Designing a minibinder against the transcriptional regulator YhcF: a review of the trials

The target is YhcF, a DNA-binding transcriptional regulator of the GntR family from Corynebacterium, shown here as a chain that may be only one domain of it.

Target sequence: MQTQTPLFRQVARLLEDGILDGEYTPGSAVPSSIWLSSFHGINPATARRGLNELIARGILIARRGQPAIVAPDAITALVASRKEELPAALAPLIDEATRVNMTQEELLELVSRVAESRGLYAVQG

Starting minibinder: QFVIVVPSEYKRVLKKAKGKKRENIKKAFDNYMKYLYEADDYLDEIMKKVEDGEEDSEEGQKLIEKLVKSVEQSQEYAQEYAEIVKNQ

Predicted structure:
């Protein structure tokens, strides 16, 4: 899918996903912007800007002459911010469901079915 | 010619290597990473100079030279790493 997100935010998000998925644990180093640029074929300044965004947000801690490291509370902060994004991500879905005259019940059932197919299960029967 | 060393592959290669060869592989990789992080610092400084309109200054030009040299150093070690591993 084509993304409307600027490339530097895509770099930041790639690193965030790595943190949330356990590839980069608190206290561990993340790749340099030069490495990210080379590996992903991205302009070095764009990759650096992505890293700097995470430093500004306190997700990474900058260290002069050393790799930036994942902040101790990065996972907690990222989980909170990603959950805050979910309502806005639902808006286009709700708009389409409304356009095709789905009831709320039909939509919730669809969401449950798709979630389960992707490993997100209900706790109850 | 540009060599990218993937850390997960490095870990696999290092696990198999023994003795002096293991030491040489680790040293080459450590220096590769060292100069990549050094280059990263210069890049950050250059970006600040660009924001200030000073990229063409003597100071800005010296930072660009340092960035290029650091990347070249990292590549020398990446190529050394690749040569050692290829001879396994």
């Amino acid at each position: 899918m084509q993304t409307q997100t600027p490339l530097f935010r895509q770099v930041a998000r790639l690193l965030e996903d790595g943190i949330l998925d356990g590839e980069y644990t608190p206290g561990s180093a993340v790749p340099s912007s030069i490495w990210l640029s080379s590996f992903h074929g991205i302009n070095p300044a764009t990759a650096r800007r992505g890293l700097n965004e995470l430093i500004a947000r306190g997700i990474l801690i900058a260290r002069r002459g050393q790799p930036a490291i994942v902040a101790p509370d990065a996972i907690t902060a990222l989980v909170a911010s990603r959950k805050e994004e979910l309502p806005a991500a639902l808006a286009p879905l709700i708009d389409e469901a409304t356009r095709v005259n789905m009831t709320q019940e039909e939509l919730l059932e669809l969401v449950s079915r798709v979630a389960e197919s992707r490993g997100l299960y209900a706790v109850q029967g | 010619q540009f060599v990218i060393v993937v850390p997960s592959e490095y870990k696999r290669v290092l696990k198999k290597a023994k003795g002096k060869k293991r030491e040489n592989i680790k040293k080459a990789f450590d220096n590769y990473m060292k100069y990549l992080y050094e280059a990263d610092d210069y890049l950050d400084e250059i970006m600040k100079k660009v924001e200030d309109g000073e990229e063409d200054s003597e100071e800005g030009q010296k930072l660009i030279e340092k960035l290029v040299k650091s990347v070249e150093q990292s590549q020398e070690y990446a190529q050394e790493y690749a040569e050692i591993v290829k001879n396994q």

Every structure, contact and binding outcome described here was computed by a predictive model; none was measured in a laboratory.

Trial 1 combined Y32E and Y37W, both on the binder's second helix. The pair was predicted to be neutral, so the starting design remained the current lead. Tyr32 had rested against the target's Trp35, and Glu32 made no steady contact. Tyr37 had hydrogen-bonded to the backbone of the target's Val30 while touching Ser32 and Pro67. Trp37 gave up that bond but spread over Pro31, Ser32, Leu51, Pro67 and Ala68. The wider aromatic contact may have offset the losses.

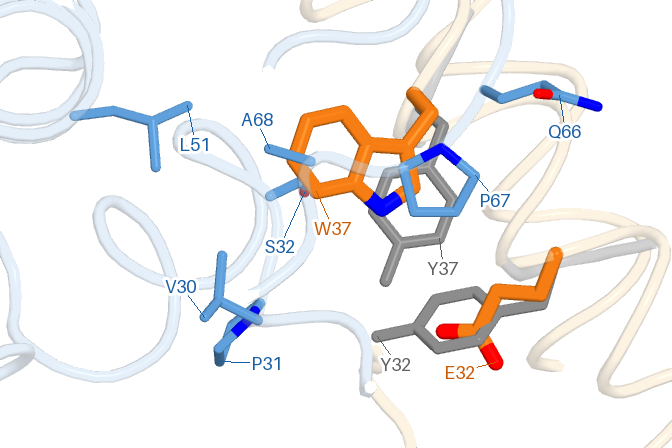
Close-up of Y37W and Y32E, with the old side chains in gray, the new ones in orange and target residues, including Val30, Pro31, Leu51 and Pro67, in blue. Here and below, any dashes link polar atoms that lie close in one sampled model; only those that persist from model to model count as bonds in the text.

Trial 2 brought together I4L and V6M in the N-terminal loop and L36V on helix 2. This mutation set was predicted to diminish binding severely, and it was dropped. In the current lead, Ile4 lay against the target's Trp35, Ser38 and Phe39, Val6 grazed Trp35 and Phe39, and Leu36 covered Ile34 and Trp35. The model could not place the variant reliably, so its contacts cannot be read. All three replacements are apolar, which suggests a problem of size or shape rather than polarity, but the trial does not say at which position.

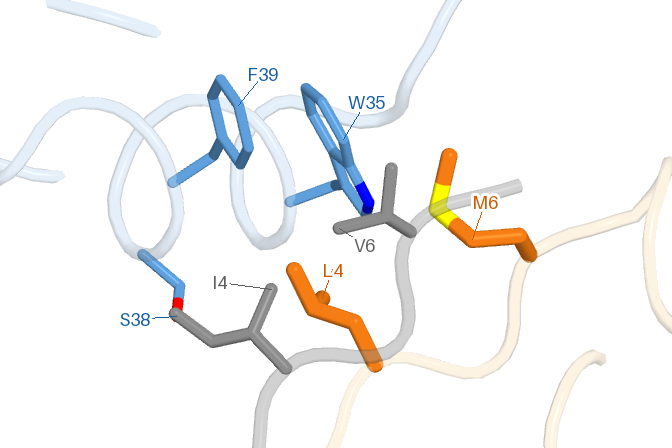
Close-up of I4L and V6M beside the target's Trp35, Ser38 and Phe39.

Trial 3 paired Y37V with D40A on helix 2. It was predicted to be strongly deleterious, and the current lead stood. Tyr37 had its hydrogen bond to the Val30 backbone and its contacts with Ser32 and Pro67. Asp40 did more: it hydrogen-bonded to the target's Ser33, through both side chain and backbone, and formed a salt bridge with Arg48. Alanine has neither charge nor polar side-chain atoms, so losing Asp40 probably hurt. Still, the two mutations were not separated, and the variant had no dependable predicted pose.

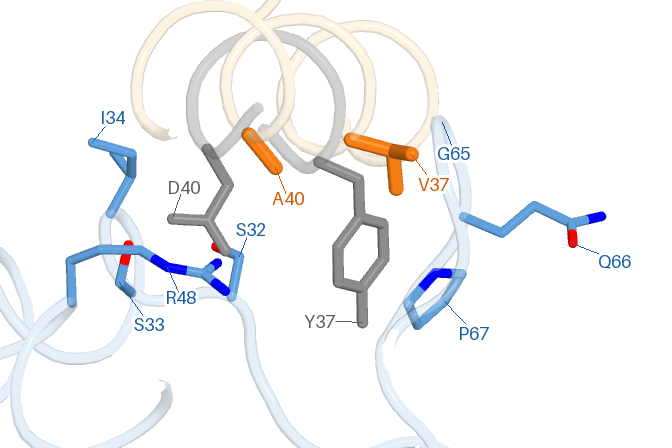
Close-up of D40A and Y37V, with the variant laid onto the earlier design's pose, near the target's Ser32, Ser33, Arg48 and Pro67.

Trial 4 made three changes: P7S at helix 1, and E45T and M47Q on helix 2. Together they were predicted to weaken binding greatly, and they were not kept. Pro7 had sat against the target's Trp35, Glu45 had formed a salt bridge with Arg64, and Met47 had lain over Ala45, Arg48 and Arg49. The mutations removed a negative charge facing an arginine and put polar groups in place of two apolar ones, a plausible cause of the loss. No trustworthy pose emerged to show which change mattered most.

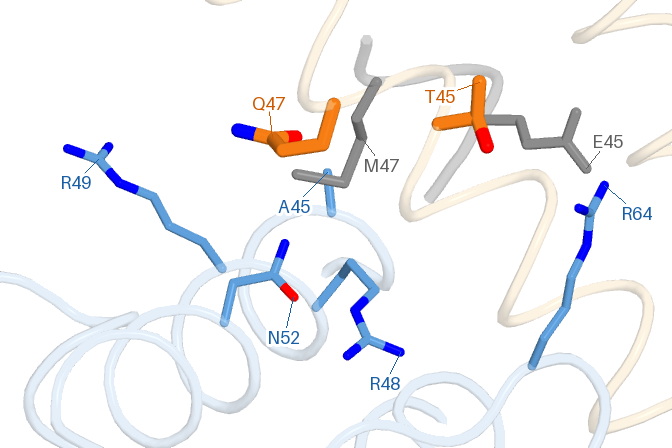
Close-up of M47Q and E45T, with the target's Ala45, Arg48, Arg49, Asn52 and Arg64.

Trial 5 tested D41I on helix 2 with L67K on helix 3. The result was a predicted drop in binding, so the current lead was unchanged. The side chain of Asp41 had hydrogen-bonded to the backbone of the target's Gly65; Ile41 only brushed that residue. Position 67 stayed at the fringe, with leucine and lysine alike just reaching the target's Ile34. Isoleucine cannot replace the lost side-chain hydrogen bond, which probably explains much of the result, though L67K may have contributed.

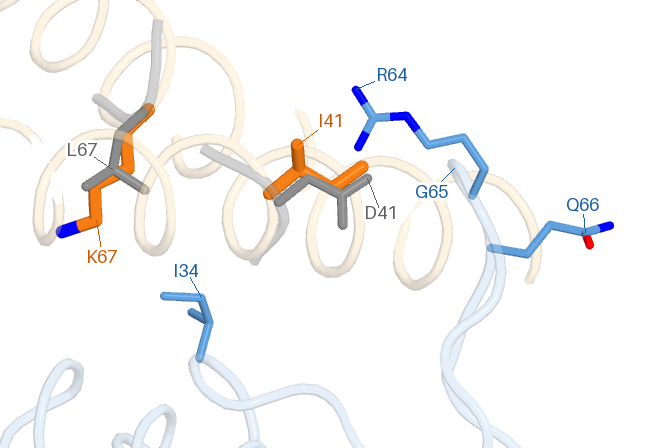
Close-up of D41I and L67K, with the target's Ile34, Arg64, Gly65 and Gln66.

Trial 6 joined V5I in the N-terminal loop to Y37A on helix 2. The combination was predicted to boost binding and became the current lead. Residue 5 kept its backbone hydrogen bond to the target's Trp35. Ala37 lost Tyr37's hydrogen bond to Val30 and its contact with Ser32, but stayed against Pro67 and added Gln66. Elsewhere, the binder's Phe2 now reached the target's Ile34. These contacts do not clearly explain the gain, and the two mutations share the credit. They do show that the tyrosine's hydrogen bond was dispensable here.

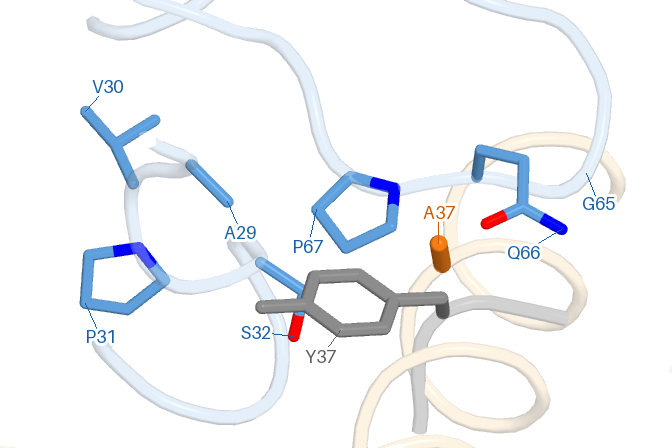
Close-up of Y37A, with the target's Val30, Ser32, Gly65, Gln66 and Pro67 among the residues drawn.

Trial 7 introduced L36A and E38G, two positions apart on helix 2. It was predicted to be deleterious, and the current lead was retained. Leu36 had rested on the target's Trp35, whereas Ala36 just reached Ser32. Residue 38 had no steady contact before or after. The binder's Tyr32 also lost Trp35, and Phe2 lost Ile34, although Asp40 gained contact with Arg48. Alanine is much smaller than leucine, so a poorly covered Trp35 is the likely problem, with some part for E38G not excluded.

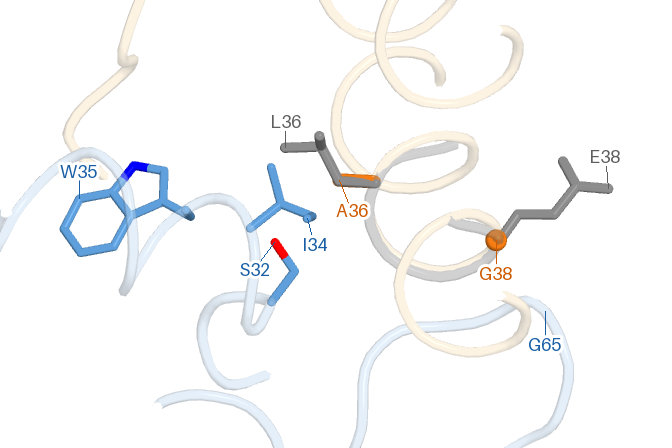
Close-up of L36A and E38G, with the target's Ser32, Ile34, Trp35 and Gly65.

Trial 8 put F2L and I5T in the N-terminal loop alongside D44L on helix 2. Binding was predicted to suffer badly, and none of the three went forward. Phe2 had touched the target's Ile34 and Ser38, and Ile5 had supplied its backbone hydrogen bond to Trp35. Asp44 had bridged to Arg48 and hydrogen-bonded to Asn52. Leucine at 44 cannot pair with the arginine's charge, which may be the most costly change, but the trial does not isolate it and the variant's pose was unreliable.

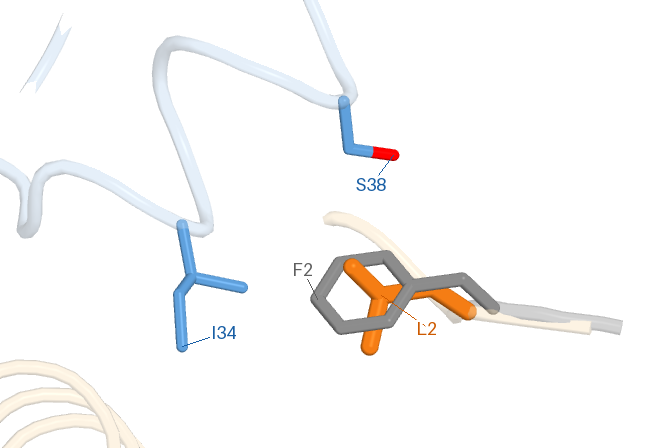
Close-up of F2L beside the target's Ile34 and Ser38.

Trial 9 combined K11R on helix 1 with D41E on helix 2. The pair was predicted to be beneficial and was carried forward as the current lead. Lys11 had only skimmed the target's Glu23; Arg11 formed a salt bridge with it and a hydrogen bond to its backbone. Glu41 kept the hydrogen bond to the Gly65 backbone that Asp41 had made. Asp40 also settled against Arg48. The new charge pairing at Glu23 is a reasonable source of the gain, though D41E may share it.

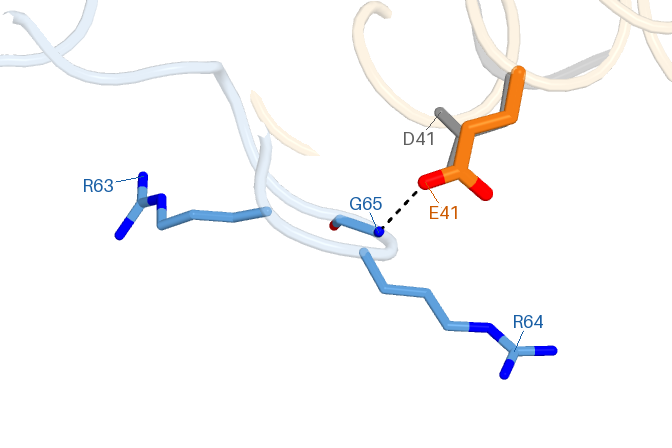
Close-up of D41E, with the target's Arg63, Arg64 and Gly65.

Trial 10 tried K34R on helix 2 and E58P on helix 3. It was predicted to be neutral, leaving the current lead in place. Lysine and arginine at 34 both skirted the target's Gly65, Gln66 and Pro67 without a firm hold, and residue 58 had no steady contact in either form. With the charge at 34 preserved and the contacts unchanged, a flat result is unsurprising.

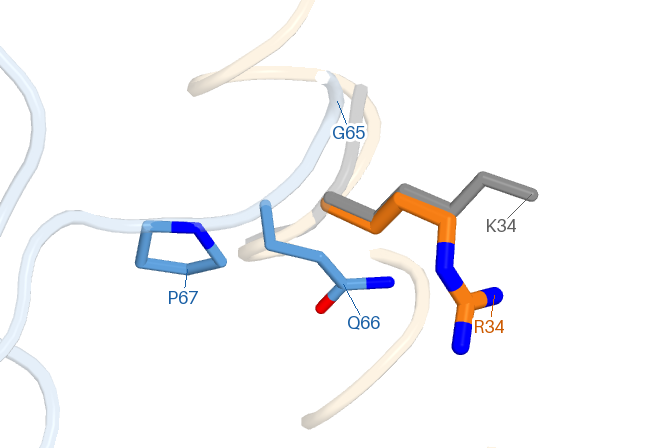
Close-up of K34R, with the target's Gly65, Gln66 and Pro67.

Trial 11 grouped F2M in the N-terminal loop with K34R and E38I on helix 2. The trio was predicted to improve binding and became the current lead. Met2 kept the target's Ser38 but exchanged Ile34 for Trp35. Arg34 now lay against Gln66, and Ile38 covered Gly65, where Glu38 had made no steady contact. The added apolar contact at 38 may have helped. K34R had been neutral alongside E58P, but that does not settle how the credit divides here.

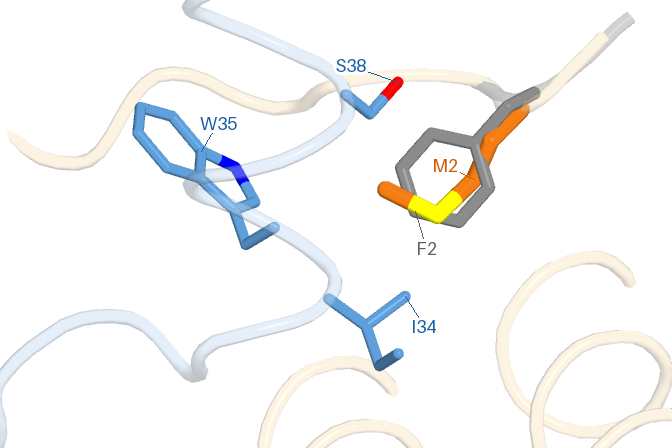
Close-up of F2M, with the target's Ile34, Trp35 and Ser38.

Trial 12 tested I4L in the N-terminal loop with L67M on helix 3. The predicted effect was neutral, and the current lead did not change. Leu4 kept all of Ile4's contacts, with the target's Trp35, Ser38 and Phe39. Met67 gained contact with Ile34, as did the binder's Val71, while Leu36 lost it. That exchange around one target residue may have balanced out.

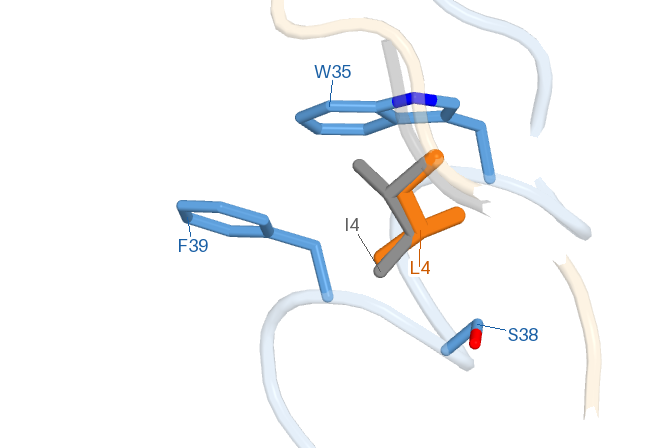
Close-up of I4L from the trial with L67M, showing the target's Trp35, Ser38 and Phe39.

Trial 13 paired I4L with A82L, far along helix 3. Binding was predicted to stay about the same, so neither mutation was adopted. Leu4 again matched isoleucine's contacts, and residue 82 met nothing on the target as alanine or leucine. Similar apolar side chains at 4 seem interchangeable in this setting.

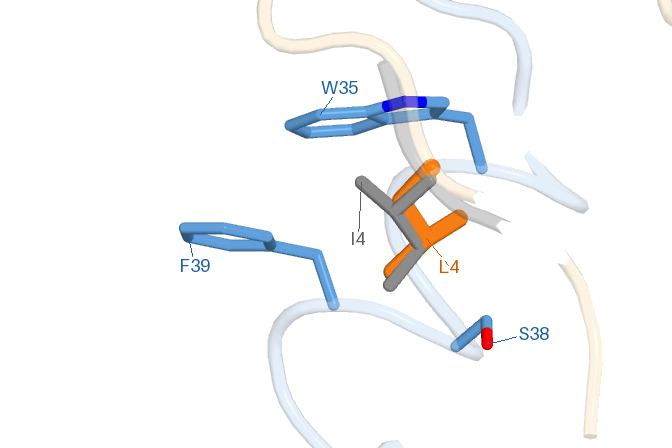
Close-up of I4L from the trial with A82L, showing the target's Trp35, Ser38 and Phe39.

Trial 14 changed Q1S at the N-terminus and K69E on helix 3. This was predicted to be neutral, and the current lead held. Neither position had a steady target contact before or after, so even the charge reversal at 69 had little nearby to act on.

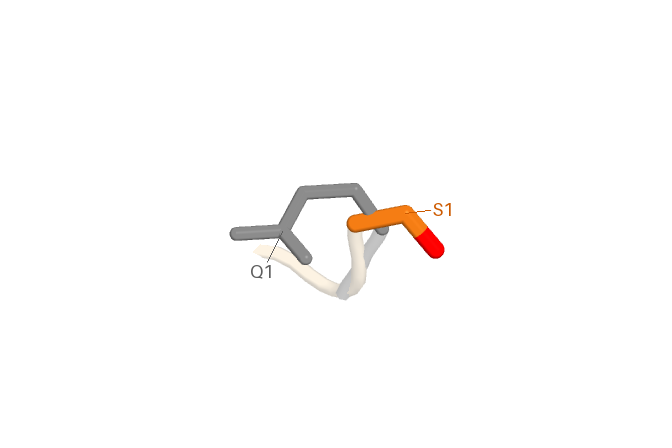
Close-up of Q1S, where no target residue is close enough to be drawn.

Trial 15 set I4L beside A17V, in a loop away from the target. The outcome was again predicted to be neutral, with no change of lead. Leu4 held the same three target residues as Ile4, and residue 17 touched none in either form.

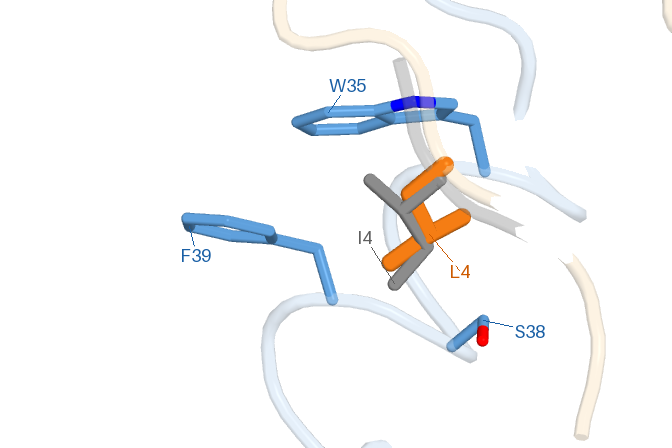
Close-up of I4L from the trial with A17V, showing the target's Trp35, Ser38 and Phe39.

Trial 16 combined I4L with K69E. It too was predicted to be neutral, and the current lead was kept. The contacts of residue 4 were preserved, and residue 69 remained clear of the target, consistent with the absence of any real shift.

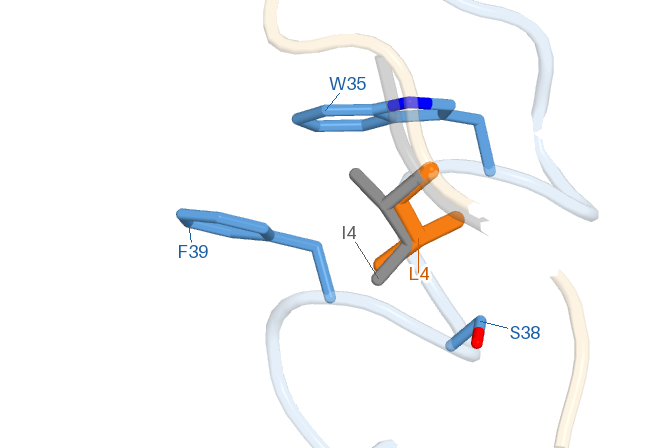
Close-up of I4L from the trial with K69E, showing the target's Trp35, Ser38 and Phe39.

The best design overall is the one from trial 11, predicted to bind far better than the starting design. It carries F2M, V5I, K11R, K34R, Y37A, E38I and D41E.

Final design: QMVIIVPSEYRRVLKKAKGKKRENIKKAFDNYMRYLAIADEYLDEIMKKVEDGEEDSEEGQKLIEKLVKSVEQSQEYAQEYAEIVKNQ

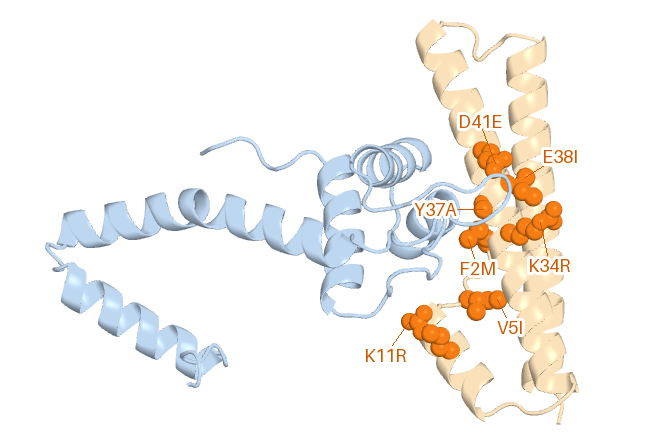
The whole final complex, with the target in pale blue, the binder in pale orange and the side chains that differ from the start as orange spheres.

For this target, the predictions favor an apolar patch over Ile34, Trp35, Ser38 and Phe39, flanked by acidic side chains facing Arg48. In the binder, position 4 accepts isoleucine or leucine, and position 36 favors a full-sized leucine: both trials that shortened it lost binding, though each had other mutations. Position 2 can be methionine or phenylalanine. Asp40 and Asp44 are best kept for Ser33, Arg48 and Asn52; replacing either with an apolar residue coincided with a large loss, never in isolation. Position 41 favors an acidic side chain that reaches the Gly65 backbone, and arginine at 11 suits Glu23. Near Gln66 and Pro67, position 37 does well as alanine and needs no hydrogen bond, while isoleucine at 38 came with a gain. Pro7, Glu45 and Met47 are safest left alone, since changing all three together was costly. Mutations at positions away from the target, such as 17, 69 and 82, offered no predicted benefit.